Substitutions in a nanobody against an AsnC/Lrp ligand binding domain

The target was the transcription regulator AsnC/Lrp ligand binding domain-containing protein from Alphaproteobacteria.

Target sequence: MKTFFVQIKCELGKTYDVADQLVHRSIASEIYSTAGHFDLIAKFHVNDSVEIGQFIAENVQSLNNIRDTETIVAYRAFS

Starting nanobody, numbered sequentially along the chain: QVQLQESGGGLVQAGGSLRLSCAASGNISSFWYMGWYRQAPGKEREFVAGINWRGRIKYADSVKGRFTISRDNAKNTVYLQMNSLKPEDTAVYYCAVYVRGRSGGGLARLYWGQGTQVTVSS

All structures and binding outcomes described here were computed, and none was measured.

Trial 1 applied p.Asn52His/p.Leu110Asp to the starting design, the first parent. Asn52 in CDR2 hydrogen-bonded to target Asp20, and Leu110 in CDR3 lay against target Ser29, pairing with its backbone. The predicted effect was much weaker binding. The variant had no reliable pose. Histidine may have fitted the Asp20 site poorly, or aspartate may have been repelled by target Glu30.

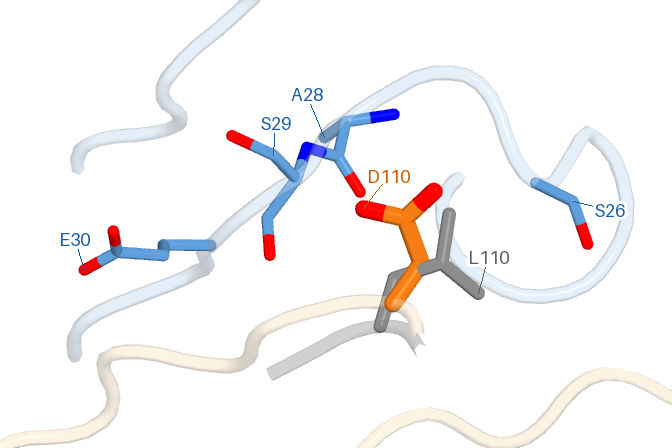
Position of p.Leu110Asp near target Ser29 and Glu30, overlaid on the parent's pose, with the old side chain gray, the new one orange and target residues blue. Throughout, dashed lines are the polar contacts of just the one model drawn; some don't hold up in repeat predictions, and the text doesn't count them.

Trial 2 made p.Arg56Tyr/p.Gly106Pro/p.Ala108Trp. Arg56 in CDR2 formed a salt bridge with target Asp20. In CDR3, Gly106 grazed target Ile31 and Tyr32, and Ala108 made a backbone hydrogen bond to Ile31. Predicted binding rose, and the variant became the parent. Tyr56 made no lasting contact, Trp108 kept the backbone bond, and Pro106 gained one to target Ser33. Binder Trp32 picked up target Ala19 and Asp20, while Leu107 let go of target Ile31. Proline may have stiffened the loop, though no substitution could be credited alone.

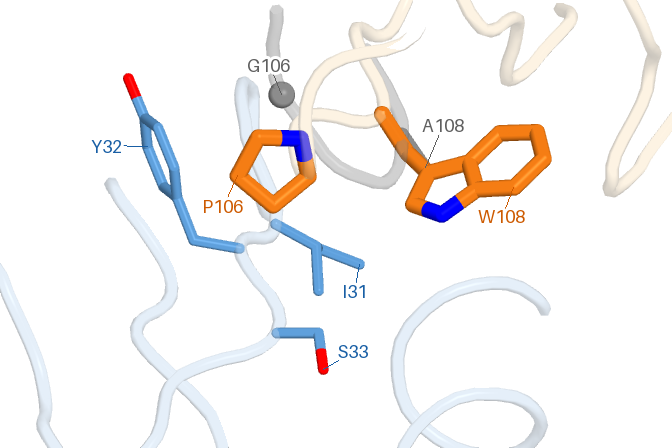
The substitutions p.Ala108Trp/p.Gly106Pro beside target Ile31, Tyr32 and Ser33.

Trial 3 made p.Trp32Phe/p.Trp108Ala. Trp32 in CDR1 rested on target Tyr16, Ala19 and Val23 and hydrogen-bonded to Asp20, while Trp108 bonded to the backbone of target Ile31. Introducing the pair increased predicted affinity, and both were kept. Phe32 retained the packing without the hydrogen bond, and Ala108 retained its backbone bond. Leu107 regained its bond to target Ile31, and Pro106 traded target Ser33 for Tyr32. The smaller ring may have suited the helix face, and position 108 apparently needed no bulk.

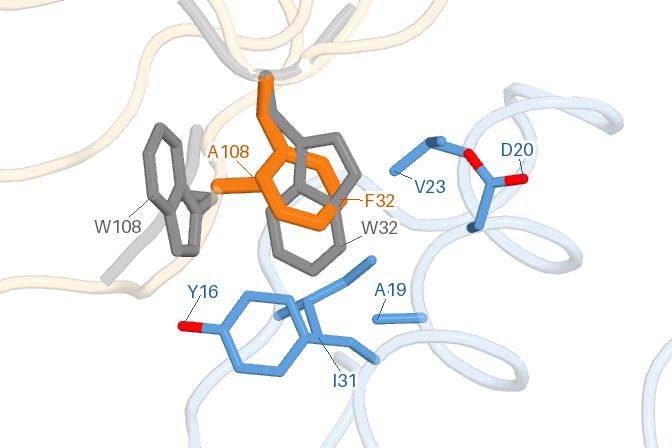
The substitutions p.Trp32Phe/p.Trp108Ala with target Tyr16, Ala19, Val23 and Ile31.

Trial 4 made p.Asn52Met/p.Lys58Asn/p.Pro106Phe/p.Leu107Ile. Asn52 bonded to target Asp20, Lys58 in CDR2 leaned on target His24, and Pro106 touched target Tyr32. Leu107 contacted target Tyr16, Ile31 and Tyr32. The modelled effect was far weaker binding. No dependable pose emerged. Methionine cannot replace asparagine's hydrogen bond to a carboxylate, but any of the substitutions could have contributed.

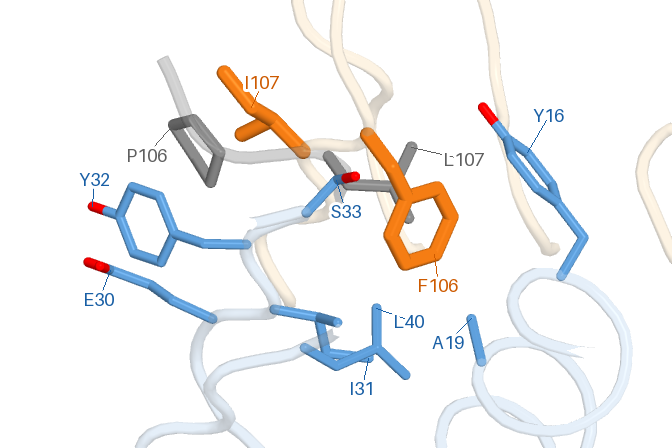
The substitutions p.Pro106Phe/p.Leu107Ile overlaid on the parent's pose, near target Tyr16, Ile31 and Tyr32.

Trial 5 made p.Phe32Tyr/p.Arg100Leu/p.Pro106Gly/p.Arg109Pro. Phe32 covered target Tyr16, Ala19 and Val23, and Arg100 in CDR3 brushed Tyr16. Pro106 touched target Tyr32, and Arg109 formed a salt bridge with target Glu30. Computed binding dropped steeply, and the complex could not be placed with confidence. Proline lacks a backbone NH and may have distorted the CDR3 stretch paired with the target's strand. The added hydroxyl at 32 was another possible cause.

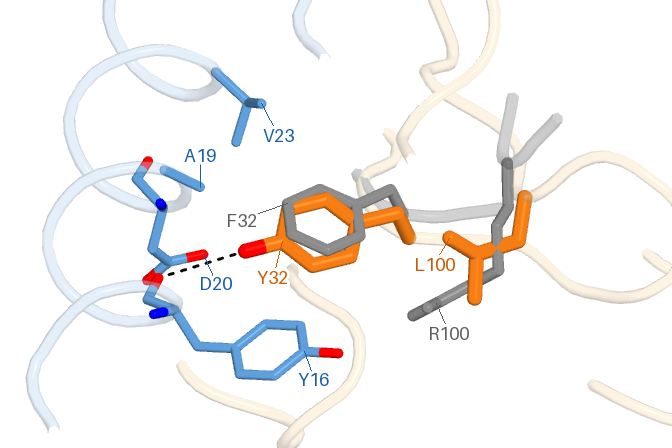
The substitutions p.Phe32Tyr/p.Arg100Leu near target Tyr16, Ala19, Asp20 and Val23.

Trial 6 made p.Tyr33Asn alone. Tyr33 in CDR1 lay across Val23 and His24 of the target's helix. The substitution greatly decreased predicted affinity and left the pose uncertain. A short polar amide probably could not cover the surface that the aromatic ring had buried.

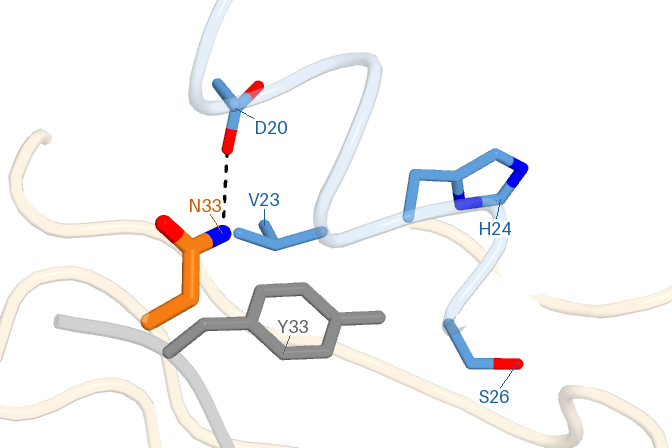
The substitution p.Tyr33Asn beside target Val23 and His24.

Trial 7 made p.Gly105Phe/p.Leu107Ser in CDR3. Gly105 skimmed target Tyr32, while Leu107 touched target Tyr16, Ile31 and Tyr32 and bonded to the Ile31 backbone. The expected effect was much weaker binding. Phe105 only grazed target Ser33, Ser107 kept just target Tyr32, and binder Phe32 lost target Tyr16. Serine was probably too small and polar to bridge the target's helix and strand as leucine had.

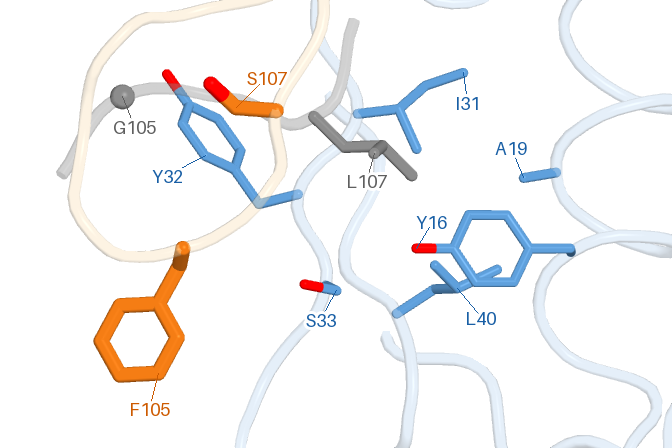
The substitutions p.Leu107Ser/p.Gly105Phe near target Tyr16, Ile31, Tyr32 and Ser33.

Trial 8 made p.Pro106Leu, at a residue that touched only target Tyr32. Predicted binding rose, and this variant became the parent. Leu106 reached target Glu30 as well as Tyr32, Gly105 gained a backbone hydrogen bond to target Ser33, and Tyr98 regained target Ile31. Leucine likely covered more of the strand while freeing the neighboring backbone to pair with it.

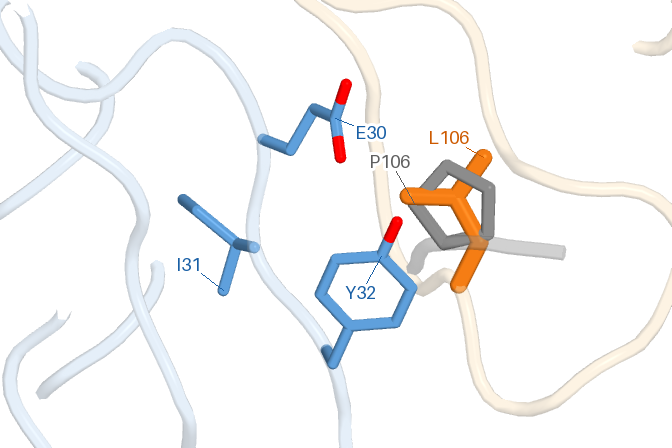
The substitution p.Pro106Leu beside target Glu30, Ile31 and Tyr32.

Trial 9 made p.Phe32Tyr/p.Lys58Arg/p.Arg109Pro. Phe32 sat on target Tyr16, Ala19 and Val23, Lys58 on target His24, and Arg109 against target Glu30. Introducing these sharply decreased modelled affinity, with no trustworthy pose. The changes at 32 and 109 were shared with trial 5, which cast suspicion on them without separating their effects.

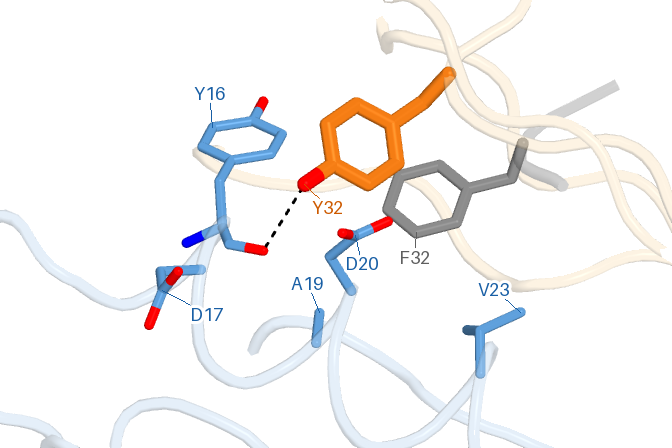
The substitution p.Phe32Tyr near target Tyr16, Ala19, Asp20 and Val23.

Trial 10 made p.Leu107Tyr/p.Leu110Ile. Leu107 spanned target Tyr16, Ile31 and Tyr32, and Leu110 touched target Ser26, Ala28 and Ser29. The predicted effect was far weaker binding. Tyr107 hydrogen-bonded to target Glu30 and still touched Tyr32, but gave up Tyr16 and Ile31, including the backbone bond. Ile110 lost target Ala28. The ring may have been too large for leucine's niche, and a new polar contact apparently did not compensate.

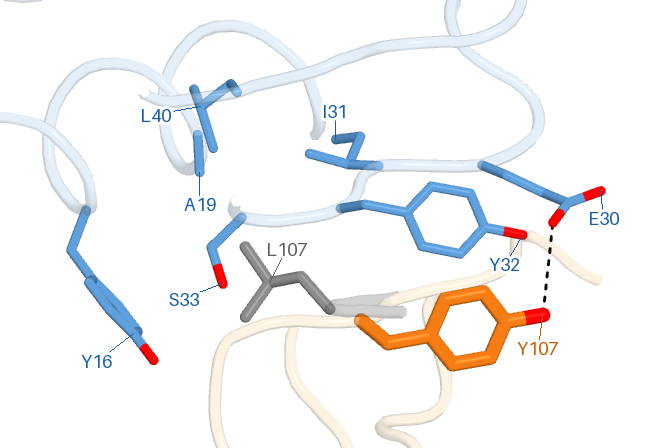
The substitution p.Leu107Tyr among target Tyr16, Glu30, Ile31 and Tyr32.

Trial 11 made p.Leu110Val alone, where leucine touched target Ser26, Ala28 and Ser29. Computed binding dropped. Val110 kept Ser29 and its backbone bond but missed the other two, and framework Tyr37 lost its hydrogen bond to target Ser26. Valine was probably too short to reach the target's loop, a loss not offset by a new salt bridge from binder Arg54 to target Asp17.

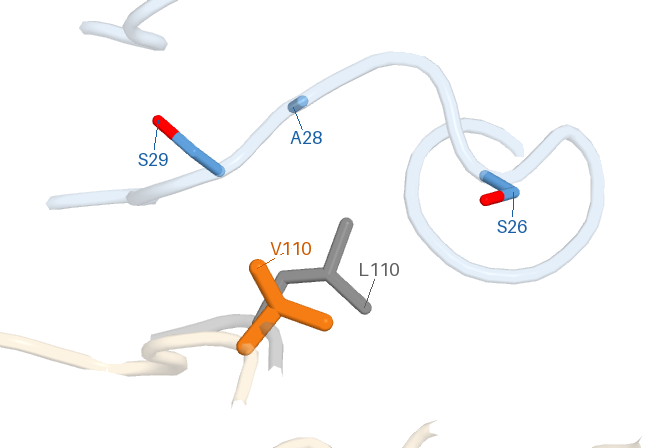
The substitution p.Leu110Val beside target Ser26, Ala28 and Ser29.

Trial 12 made p.Tyr33Phe/p.Lys58Arg/p.Arg102Glu/p.Leu110Ala. Tyr33 touched target Val23 and His24, Lys58 touched His24, Arg102 in CDR3 had no stable partner, and Leu110 met target Ser26, Ala28 and Ser29. Introducing the set decreased predicted affinity. Phe33 and Arg58 both left target His24, although Arg58 formed a salt bridge with target Asp20. Glu102 stayed free, and Ala110 retained only target Ser29. Lost packing plausibly outweighed the new charge pair.

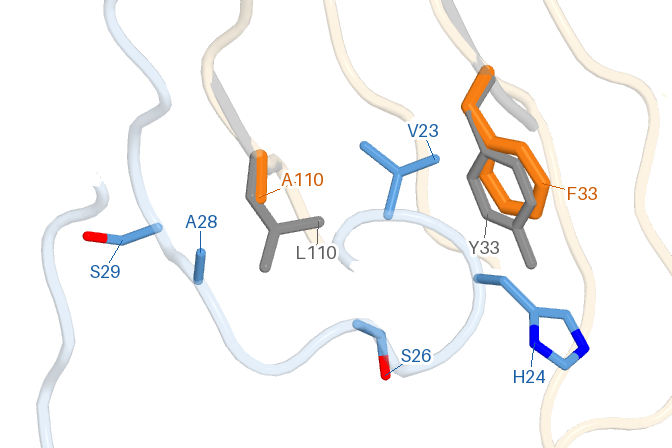
The substitutions p.Leu110Ala/p.Tyr33Phe with target Val23, His24, Ser26, Ala28 and Ser29.

Trial 13 made p.Tyr98Glu. Tyr98 in CDR3 nestled among target Val23, Ser26, Ala28 and Ile31 and hydrogen-bonded to the Ala28 backbone. The expected effect was much weaker binding, and no credible pose was found. Glutamate likely failed to fill this largely nonpolar site, where burying a charge would be costly.

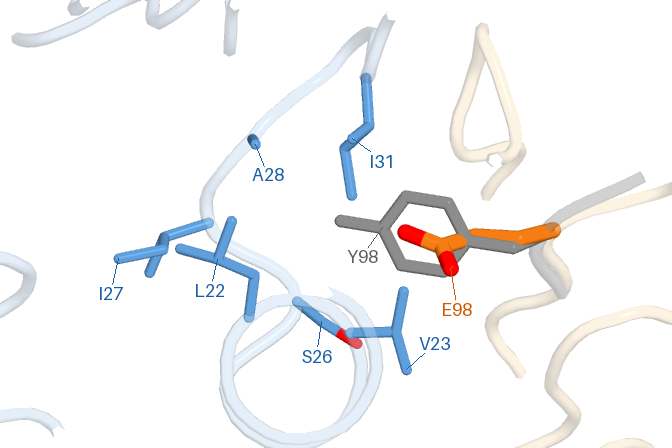
The substitution p.Tyr98Glu overlaid on the parent's pose, among target Val23, Ser26, Ala28 and Ile31.

Trial 14 made p.Gly105Asp/p.Arg109Glu. Gly105 bonded to the backbone of target Ser33, and Arg109 formed its salt bridge with target Glu30. Modelled binding dropped. Asp105 preserved the backbone bond, but Glu109 placed a negative charge next to Glu30, making repulsion the likeliest explanation.

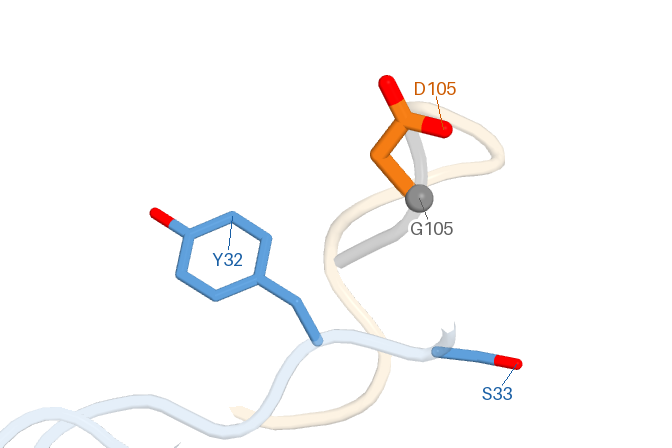
The substitution p.Gly105Asp beside target Tyr32 and Ser33.

Trial 15 made p.Tyr56Ser/p.Ala96Leu/p.Gly105Asn/p.Leu110Met. Tyr56 had no stable partner, and Ala96, at the base of CDR3, grazed target Ser26. Gly105 paired with target Ser33, and Leu110 touched target Ser26, Ala28 and Ser29. Introducing these increased predicted affinity, and all were carried forward. Ser56 stayed free, Leu96 settled against target Ser26, Asn105 kept the backbone bond, and Met110 held target Ala28 and Ser29. Arg100 gained a hydrogen bond to target Tyr16, while Tyr98 lost target Ser26 and Ile31. Better filling beside the target's loop may have helped, though no substitution was isolated.

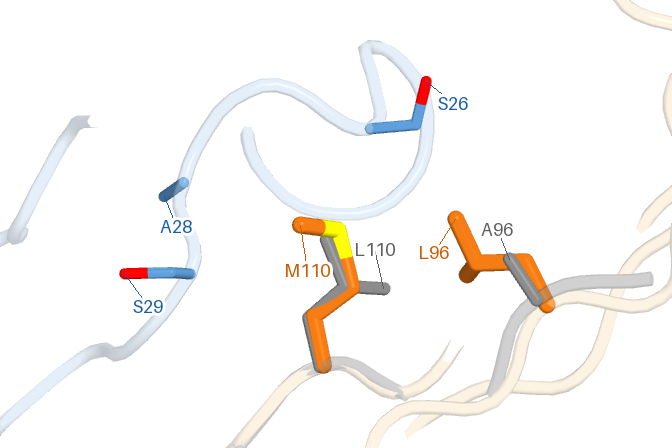
The substitutions p.Leu110Met/p.Ala96Leu beside target Ser26, Ala28 and Ser29.

Trial 16 made p.Arg109Ala/p.Met110Leu. Arg109 paired with target Glu30, and Met110 touched target Ala28 and Ser29. Predicted binding was neither appreciably stronger nor weaker, so the parent stayed. Ala109 lost the salt bridge and Leu110 lost target Ala28, while Tyr33 and Tyr37 gained hydrogen bonds to target His24 and Ser26, respectively. The salt bridge therefore seemed dispensable, at least in this combination.

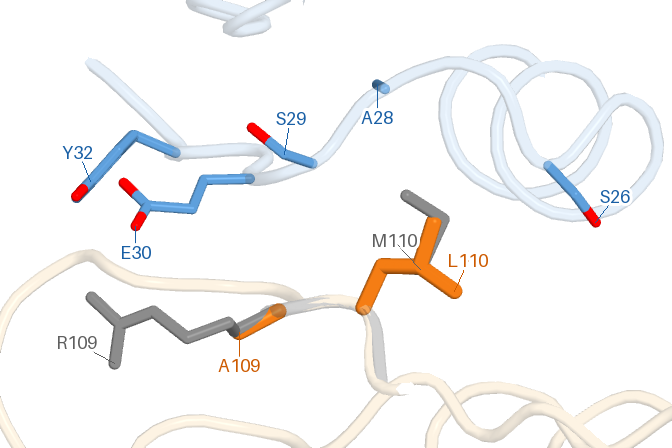
The substitutions p.Met110Leu/p.Arg109Ala near target Ala28, Ser29 and Glu30.

Trial 17 made p.Phe32Leu, replacing the ring that lay on target Tyr16, Ala19 and Val23. Computed binding dropped sharply. Leu32 made no lasting contact, Asn52 lost target Asp20, and Tyr37 lost its bond to the backbone of target His24. A broad, flat ring was probably needed to seat the binder on this helix.

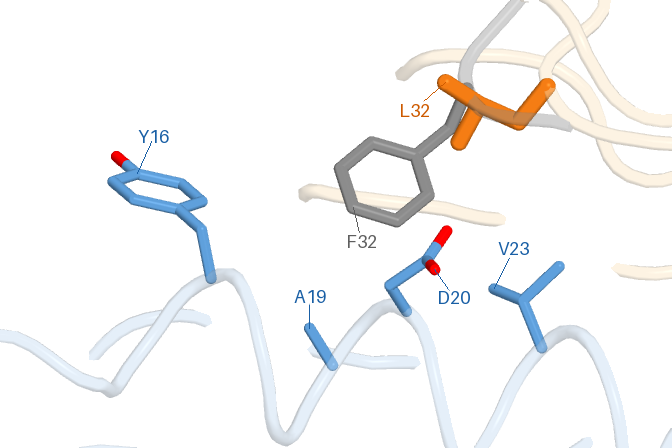
The substitution p.Phe32Leu near target Tyr16, Ala19, Asp20 and Val23.

The best design came from trial 15. It differed from the start by p.Trp32Phe/p.Arg56Ser/p.Ala96Leu/p.Gly105Asn/p.Gly106Leu/p.Leu110Met, had a confidently modelled interface, and was predicted to bind far better.

Final sequence: QVQLQESGGGLVQAGGSLRLSCAASGNISSFFYMGWYRQAPGKEREFVAGINWRGSIKYADSVKGRFTISRDNAKNTVYLQMNSLKPEDTAVYYCLVYVRGRSGNLLARMYWGQGTQVTVSS

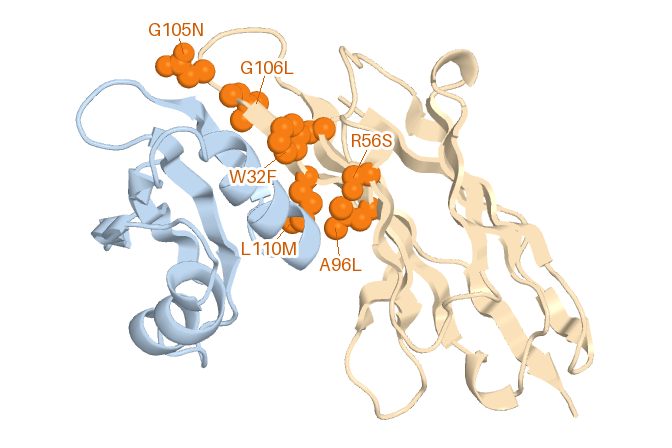
The final complex, with the target pale blue, the binder pale orange and side chains that differ from the start as orange spheres.

The predictions favored aromatic rings on the target's helix and adjoining loop: binder Phe32 on target Tyr16, Ala19 and Val23, binder Tyr33 on target Val23 and His24, and binder Tyr98 on target Val23 and Ala28. They also favored keeping Asn52 against target Asp20, although it was never changed alone.

Along the target's strand, they favored CDR3 backbone pairing with Ser29, Ile31 and Ser33, supported by leucines at binder positions 106 and 107 and a long nonpolar residue, leucine or methionine, at 110. Leu96 beside target Ser26 was part of the best combination, and salt bridges seemed to matter less than packing. The predictions argued against removing the rings at 32, 33 or 98 and against shortening 110. Less certainly, they disfavored serine or tyrosine at 107, tyrosine at 32, and proline or a negative charge at 109, opposite target Glu30.